Student: The target is beta-hydroxyacyl-ACP dehydratase from Bacillaceae, with this sequence: MIDIQSVLPHRYPFLLIDQVVCKEELTYAKGIKLVSRGDWFMNRNEENPKMPEVLILEAIGQLGAFVLPEKEKSLGLLSGVRNVRFFHSVHPGDQLDLEFEIIKLRSQAFKGRGTASVNGLKVAEVEEITVSYLRS

The starting minibinder is: SIIPTLILIYMLEQQGKIEDARELMDLMDKLEAILEEMFGMEEETPEIKARVEKQMNRVFKKMEEIEARQ

Structure prediction before any mutation:
Amino acid sequence: MIDIQSVLPHRYPFLLIDQVVCKEELTYAKGIKLVSRGDWFMNRNEENPKMPEVLILEAIGQLGAFVLPEKEKSLGLLSGVRNVRFFHSVHPGDQLDLEFEIIKLRSQAFKGRGTASVNGLKVAEVEEITVSYLRS
Amino acid sequence: SIIPTLILIYMLEQQGKIEDARELMDLMDKLEAILEEMFGMEEETPEIKARVEKQMNRVFKKMEEIEARQ
């Protein structure tokens, strides 16, 4: 089994999810990201920086891993996306409300769909996310 | 846990390591194609499972190589 920590930089956060609000195994999860000016991805030279859209997508995908049963420790990859839409920018001070719902399961992967919202207003949606994983 | 693959690609691009980012993206695209084949099957075969695992390991190996150069 590859040691993830030996591959990824320790100085960057791996997790974009601050809280998993609720979940139903193999069905859905809801989570929160508190967006901060101090987040590593913010351009501090800009007066009103924004969260890069690719990282909003990553957060939705990471939430998907929490739908798997906790007893199945797995090394997962966000492995595909289809029909991504971004509606509004996300800035420091926003609370990003994340939702992920499983559509289809396979033994080493699943497909789901997800959204991100701020104050009830959808800022991003992904019709189909594919996450692959190696069972340990 | 999920490896933050989009985070790694994003950081490589920000660092000007465009060829590493492209190579990693190519490997991820190949993984996606195999997964789309898997999801198109009514029932998974041992062969498609092995192909997914093999391609995932290629992605992990590339990530290790990138990390080793830092």

Tutor: Every structure and outcome here is computed by a prediction model, and none is measured.

Student: The first candidate is F39->L, in the binder's second helix. F39 rests against the target's K104, R106, A109, F110 and K111. Could leucine give the binder a tighter hold?

Tutor: No, the predicted hold is looser, so the starting design remains the current lead. Leucine keeps the backbone hydrogen bonds to target K104 and R106 but loses A109 and F110. It probably cannot cover this patch as the broad ring does.

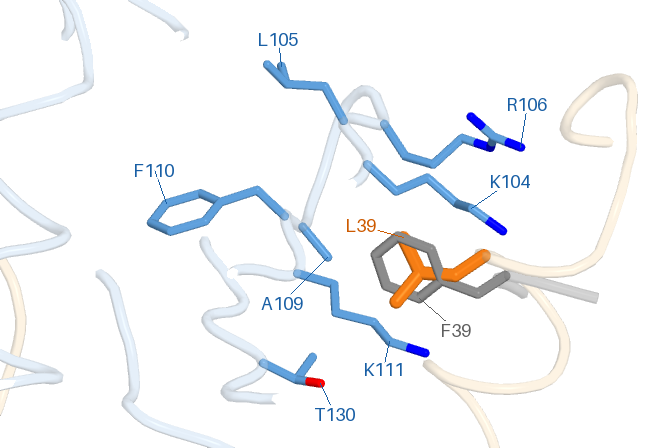
Binder mutation F39->L, with the old side chain gray, the new one orange, and target residues including K104, R106, A109, F110 and K111 blue. The close-ups each come from a single predicted structure, whose polar contacts are dashed; a bond that most other predictions lack is treated as absent in the text.

Student: F60, in the binder's third helix, touches target L75, L77 and L134. Is F60->W bad news for binding?

Tutor: No, the prediction is neutral, and we keep F60. Tryptophan meets the same leucines, so its larger ring seems to add little.

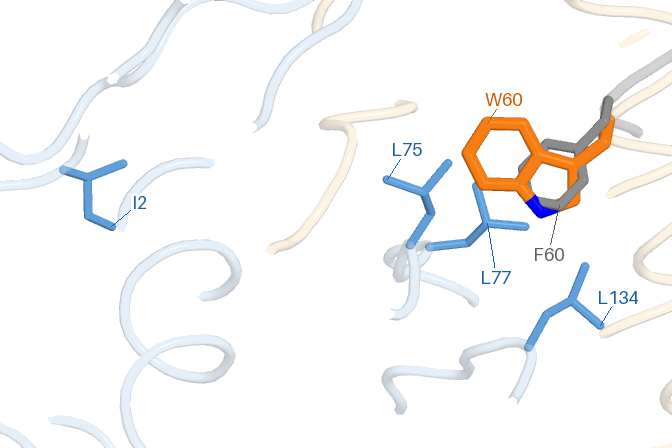
F60->W beside target L75, L77 and L134.

Student: P4, in the binder's opening loop, leans on target F14. Is binding worse or better with P4->Q?

Tutor: Better, as modelled, and this becomes the current lead. Glutamine still touches F14, while the backbone of binder T5 gains a hydrogen bond to target E58, and binder M28 and M63 reach target S79 and L77. Removing the rigid proline may let the binder settle differently, though its tip loses some contact.

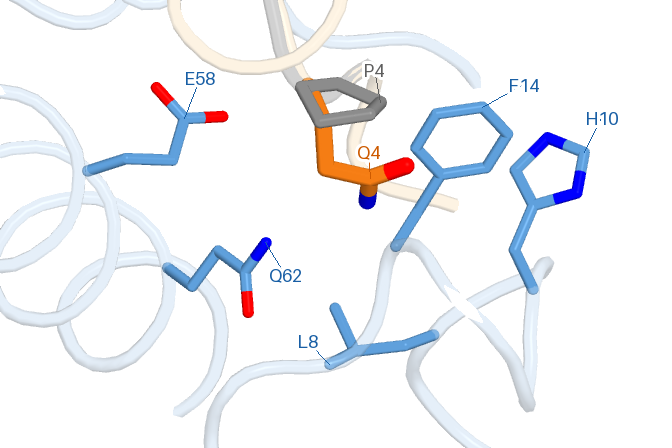
P4->Q with target H10, F14, E58 and Q62.

Student: Next come L6->H and E32->S. In the first helix, L6 touches target V54, L57, E58 and L78; in the second, E32 touches target S79 and G80. True or false: this candidate binds less tightly than the current lead.

Tutor: False; predicted binding is roughly equal, and neither mutation is kept. Histidine retains only L78, hydrogen bonding to its backbone, and serine bonds to the backbone of S79. The new polar contacts may offset the lost packing.

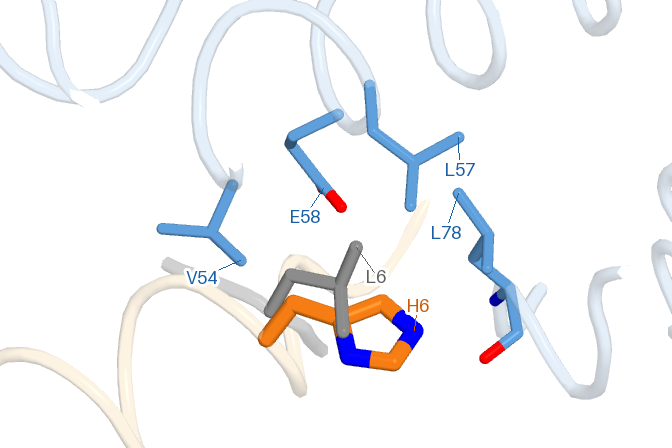
L6->H among target V54, L57, E58 and L78.

Student: Binder I2, in the opening loop, touches target L8 and A65. T5 starts the first helix and hydrogen bonds with target E58 and L78. Could I2->N with T5->P tighten the hold?

Tutor: Yes, a tighter hold is predicted, and both enter the current lead. Asparagine only grazes target H10 and F14, while proline sits against target L77. Binder I3 gains target F14, and Q4 bonds to the backbone of target G76. Proline often suits the start of a helix, which may help here, but neither mutation can be credited alone.

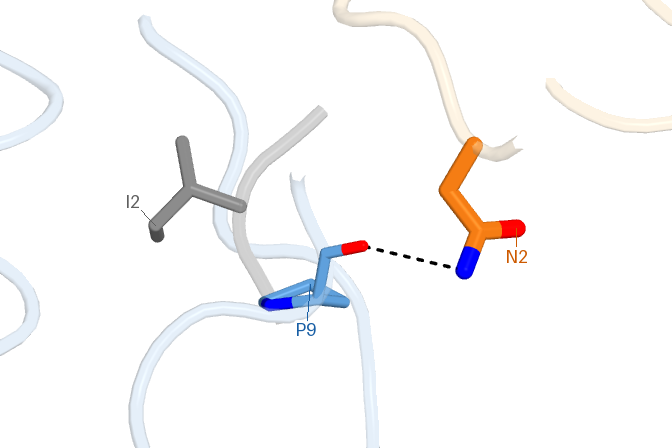
I2->N near target P9, with the old binder laid onto the new pose.

Student: Now N2->W with E32->T, where N2 brushes target H10 and F14, and E32 lies against target S79 and G80. Is that bad news for binding?

Tutor: Yes, predicted binding suffers badly, and both are dropped. Tryptophan meets target L75, and threonine bonds to the backbone of S79. Serine made that bond in a neutral candidate, so I suspect the bulky tryptophan, although threonine's branching could also matter.

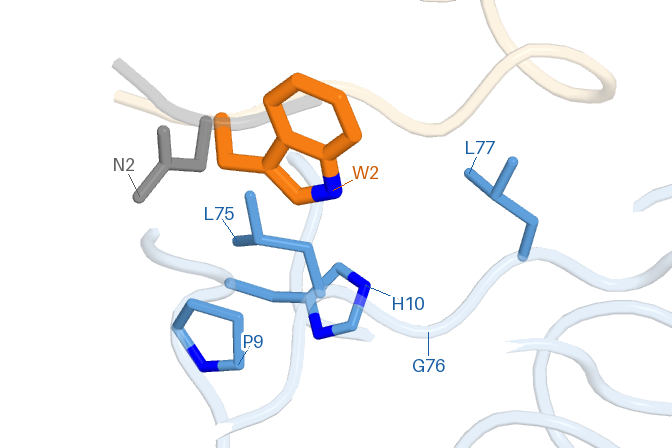
N2->W with target P9, H10, L75, G76 and L77.

Student: Binder Q4 touches target H10 and E58 and bonds to G76. E44, in the loop after the second helix, touches target R106 and hydrogen bonds with S107. Is binding worse or better with Q4->K and E44->Q?

Tutor: Far worse in the prediction, so the current lead stands. Lysine keeps only H10, and glutamine only R106. The backbone bond from binder F39 to target K104 also goes. Losing hydrogen bonds in both loops is a plausible cause, though their shares are unknown.

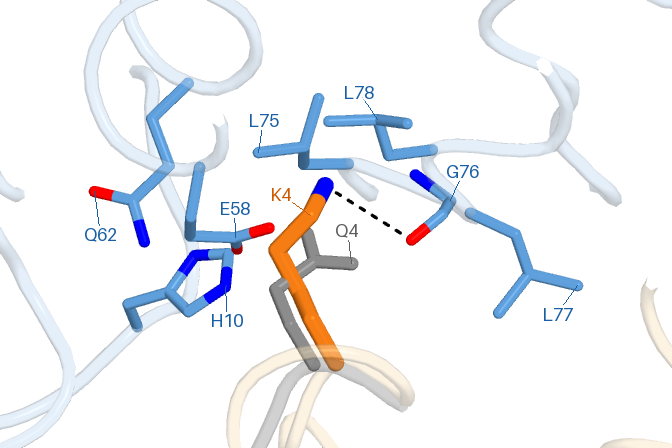
Q4->K with target H10, E58, Q62 and G76.

Student: E53, in the binder's third helix, touches target L134. True or false: the E53->K candidate binds less tightly than the current lead.

Tutor: False; computed binding is about equal, and E53 stays. Lysine touches L134 too, suggesting that charge matters little here.

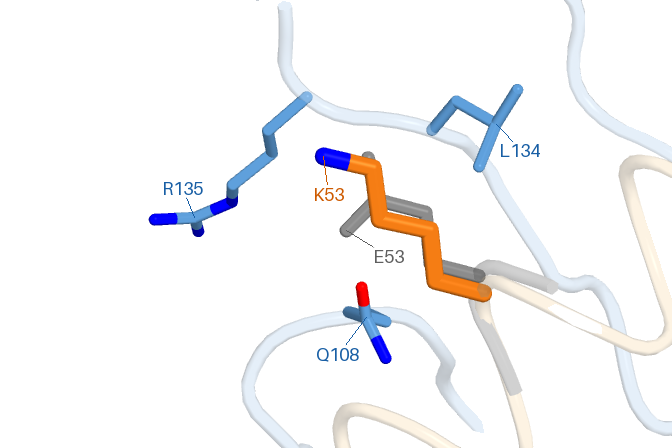
E53->K near target Q108, L134 and R135.

Student: I7, in the first helix, meets target F14, W40 and E58, while D26, in the second, has no lasting target contact. Could I7->P with D26->E give a tighter hold?

Tutor: No, the modelled hold stays similar, and neither is carried forward. Proline keeps those partners and adds target L55, while E26 stays out of the interface. Proline may be tolerated because it falls in the helix's first turn.

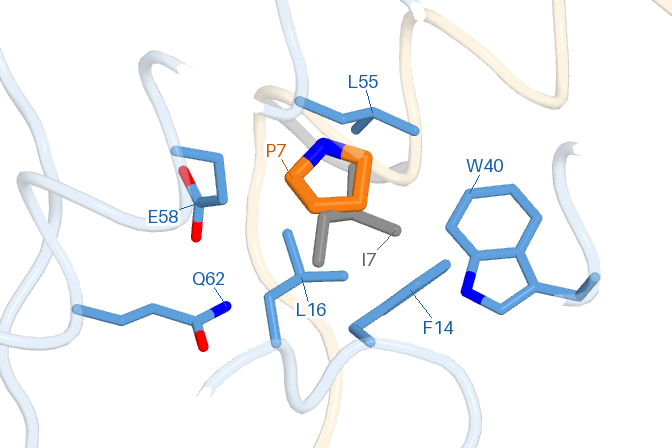
I7->P among target F14, W40, L55 and E58.

Student: Another candidate pairs Q4->P with I7->P. Q4 contacts target H10, E58 and G76, and I7 contacts target F14, W40 and E58. Honestly, is this bad news?

Tutor: No, it is neutral for predicted binding, so the current lead is unchanged. P4 touches target H10, F14 and E58 without the G76 bond, P7 trades F14 for target L55, and binder L6 gains target L78. Glutamine's earlier advantage over proline may therefore depend on its neighbours, which now differ.

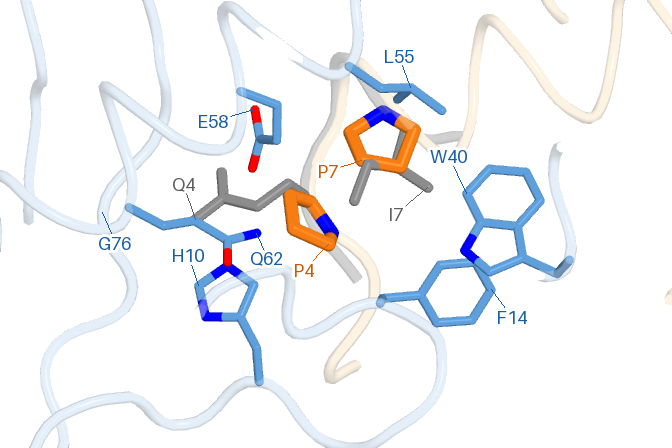
Q4->P and I7->P with target H10, F14, W40, L55 and E58.

Student: V59, in the third helix, makes no consistent target contact in the current lead. Is binding worse or better with V59->I?

Tutor: Neither; it is predicted to be unchanged, and V59 stays. Isoleucine finds no stable partner either. Contacts shift around binder I3, Q4 and L6, with no apparent net effect.

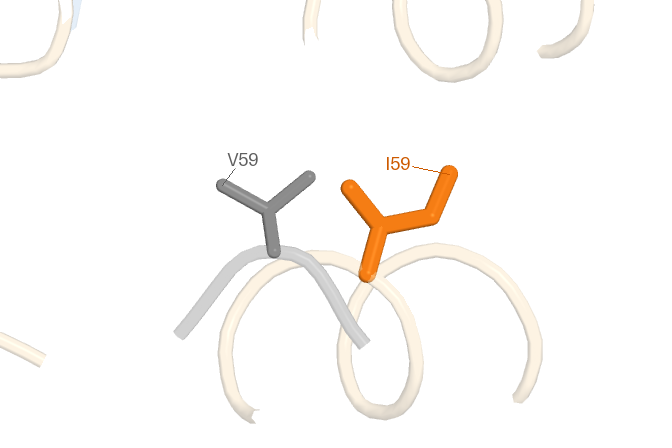
V59->I, with the old binder laid onto the new pose and no target residue near enough to draw.

Student: Binder I3, in the opening loop, rests on target F14. True or false: I3->V binds less tightly than the current lead.

Tutor: False; expected binding is much the same, and we keep I3. Valine touches target L8 instead, so one hydrophobic contact seems to replace another.

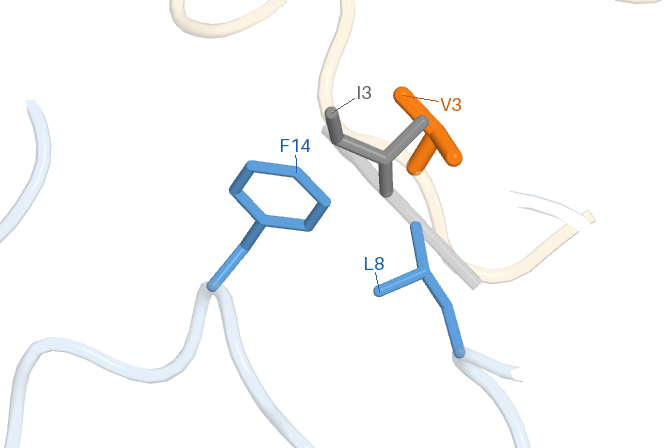
I3->V beside target L8 and F14.

Student: Binder N2 skims target H10 and F14, and F39 covers target K104, R106, A109, F110 and K111. Could N2->M with F39->Q tighten the hold?

Tutor: No, the predicted hold is far looser, and both are discarded. Methionine reaches target L75. Glutamine preserves the backbone bonds but lies only against K111. Losing the ring's coverage probably hurts, as with leucine, though position 2 may contribute.

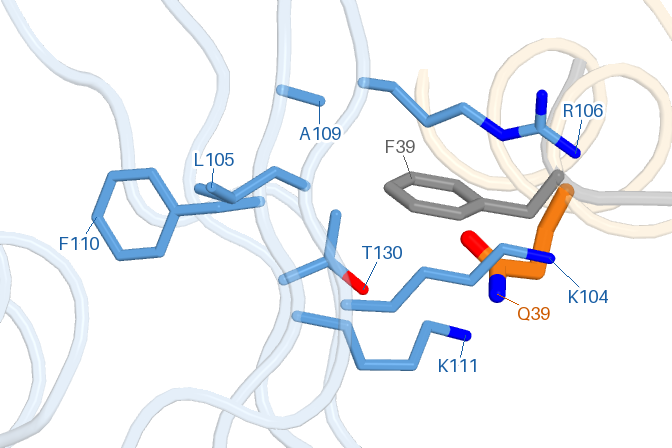
F39->Q with target K104, R106, A109, F110 and K111.

Student: In the binder's third helix, E53 touches target L134 and N57 just brushes it. Are E53->N and N57->H bad news for binding?

Tutor: No, the model gives neutral news, and neither is kept. Asparagine hydrogen bonds to target Q108, and histidine has no regular partner. Binder V52 loses Q108 and M56 loses target L77, so gains and losses may cancel.

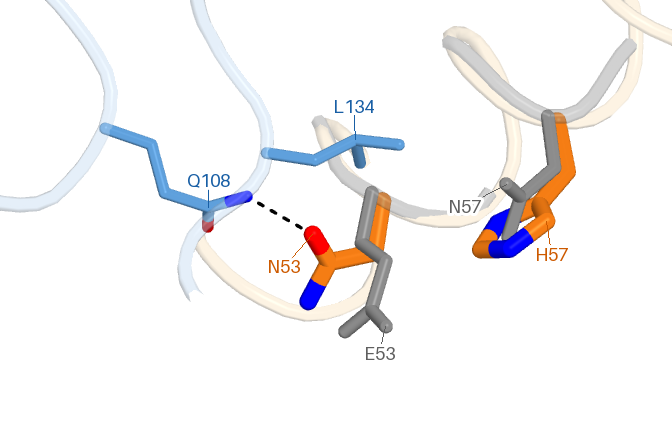
E53->N and N57->H near target Q108 and L134.

Student: Binder E32 lies on target S79 and G80, and F39 on the patch from target K104 to K111. Is binding worse or better with E32->F and F39->Q?

Tutor: Much worse, by prediction, so the current lead holds. F32 adds target T130, Q39 hydrogen bonds to K111, and binder E36 gains a salt bridge to target R82. Yet glutamine again nestles only against K111. The additions apparently cannot replace the ring at 39, though F32 could carry its own cost.

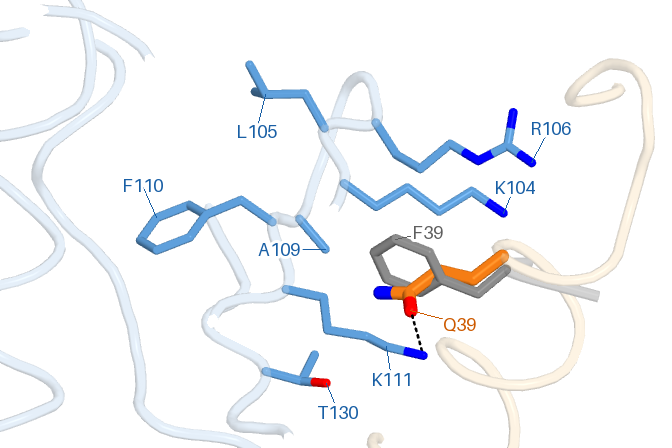
F39->Q beside target K104, R106, K111 and T130.

Student: Binder L6 now touches only target V54, and M25, in the second helix, has no persistent target contact. True or false: L6->T with M25->Q binds less tightly than the current lead.

Tutor: False; it is predicted to bind more tightly and becomes the current lead. Threonine sits against target E58 and hydrogen bonds to it, while Q25 stays out of the interface. Binder Q4 loses its bond to target G76, and L31 loses its packing against target S79. Pairing a hydroxyl with the carboxylate is a plausible gain, but an indirect effect of Q25 remains possible.

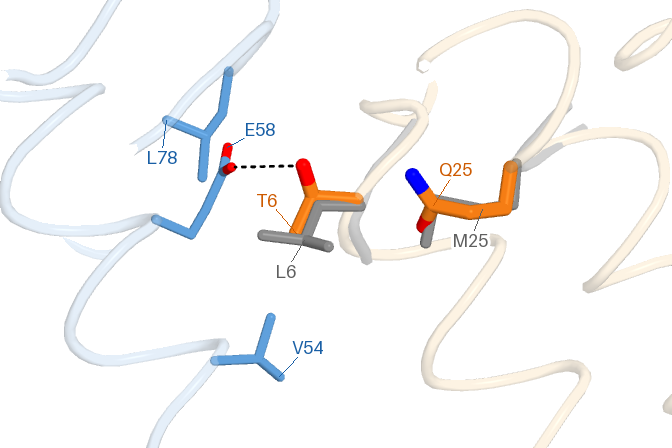
L6->T and M25->Q, with target V54, E58 and L78.

Student: In the second helix, L31 grazes target L77, S79 and S132, while F39 still covers target K104, R106, A109, F110 and K111. Could L31->I with F39->L give a tighter hold?

Tutor: No, the computed hold is looser, and neither is kept. Isoleucine grazes the same residues, and leucine again misses A109 and F110. This resembles F39->L alone, so the missing ring is the likely cause.

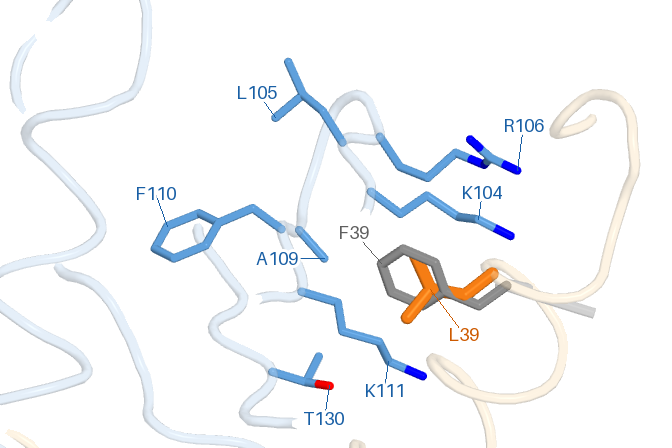
F39->L among target K104, R106, A109, F110 and K111.

Student: Which candidate ranks best overall?

Tutor: The one carrying I2->N, P4->Q, T5->P, L6->T and M25->Q. It is predicted to bind far better than the start, with a confidently modelled interface. Its sequence is: SNIQPTILIYMLEQQGKIEDARELQDLMDKLEAILEEMFGMEEETPEIKARVEKQMNRVFKKMEEIEARQ

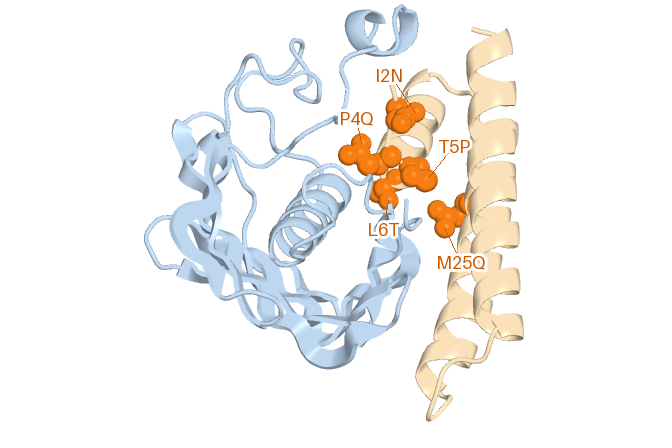
The whole final complex, with the target pale blue, the binder pale orange, and side chains that differ from the start as orange spheres.

Student: So what does this target want from a binder?

Tutor: Most clearly, the predictions favor phenylalanine at binder position 39, spread across target K104, R106 and A109 through K111. Nearby, binder E36 forms a salt bridge with K111, and E44 hydrogen bonds to target S107.

At the binder's front end, they favor N2, Q4, P5 and T6 as a set, with proline against target L77 and a small hydroxyl side chain bonding to target E58. Only Q4 shows a benefit on its own, and that seems to depend on context.

Hydrophobic side chains supply much of the rest. Binder I7, Y10 and M11 gather around target W40, L35 meets target T130 and S132, and M56 and F60 cover target L77 and L134. Of these, only positions 7 and 60 are varied, so the others' importance is inferred from contacts.

The predictions argue against leucine or glutamine at 39 and, less certainly, against tryptophan or methionine at 2 and against combining Q4->K with E44->Q. The mutations at 3, 7, 26, 53, 57, 59 and 60 offer no predicted advantage.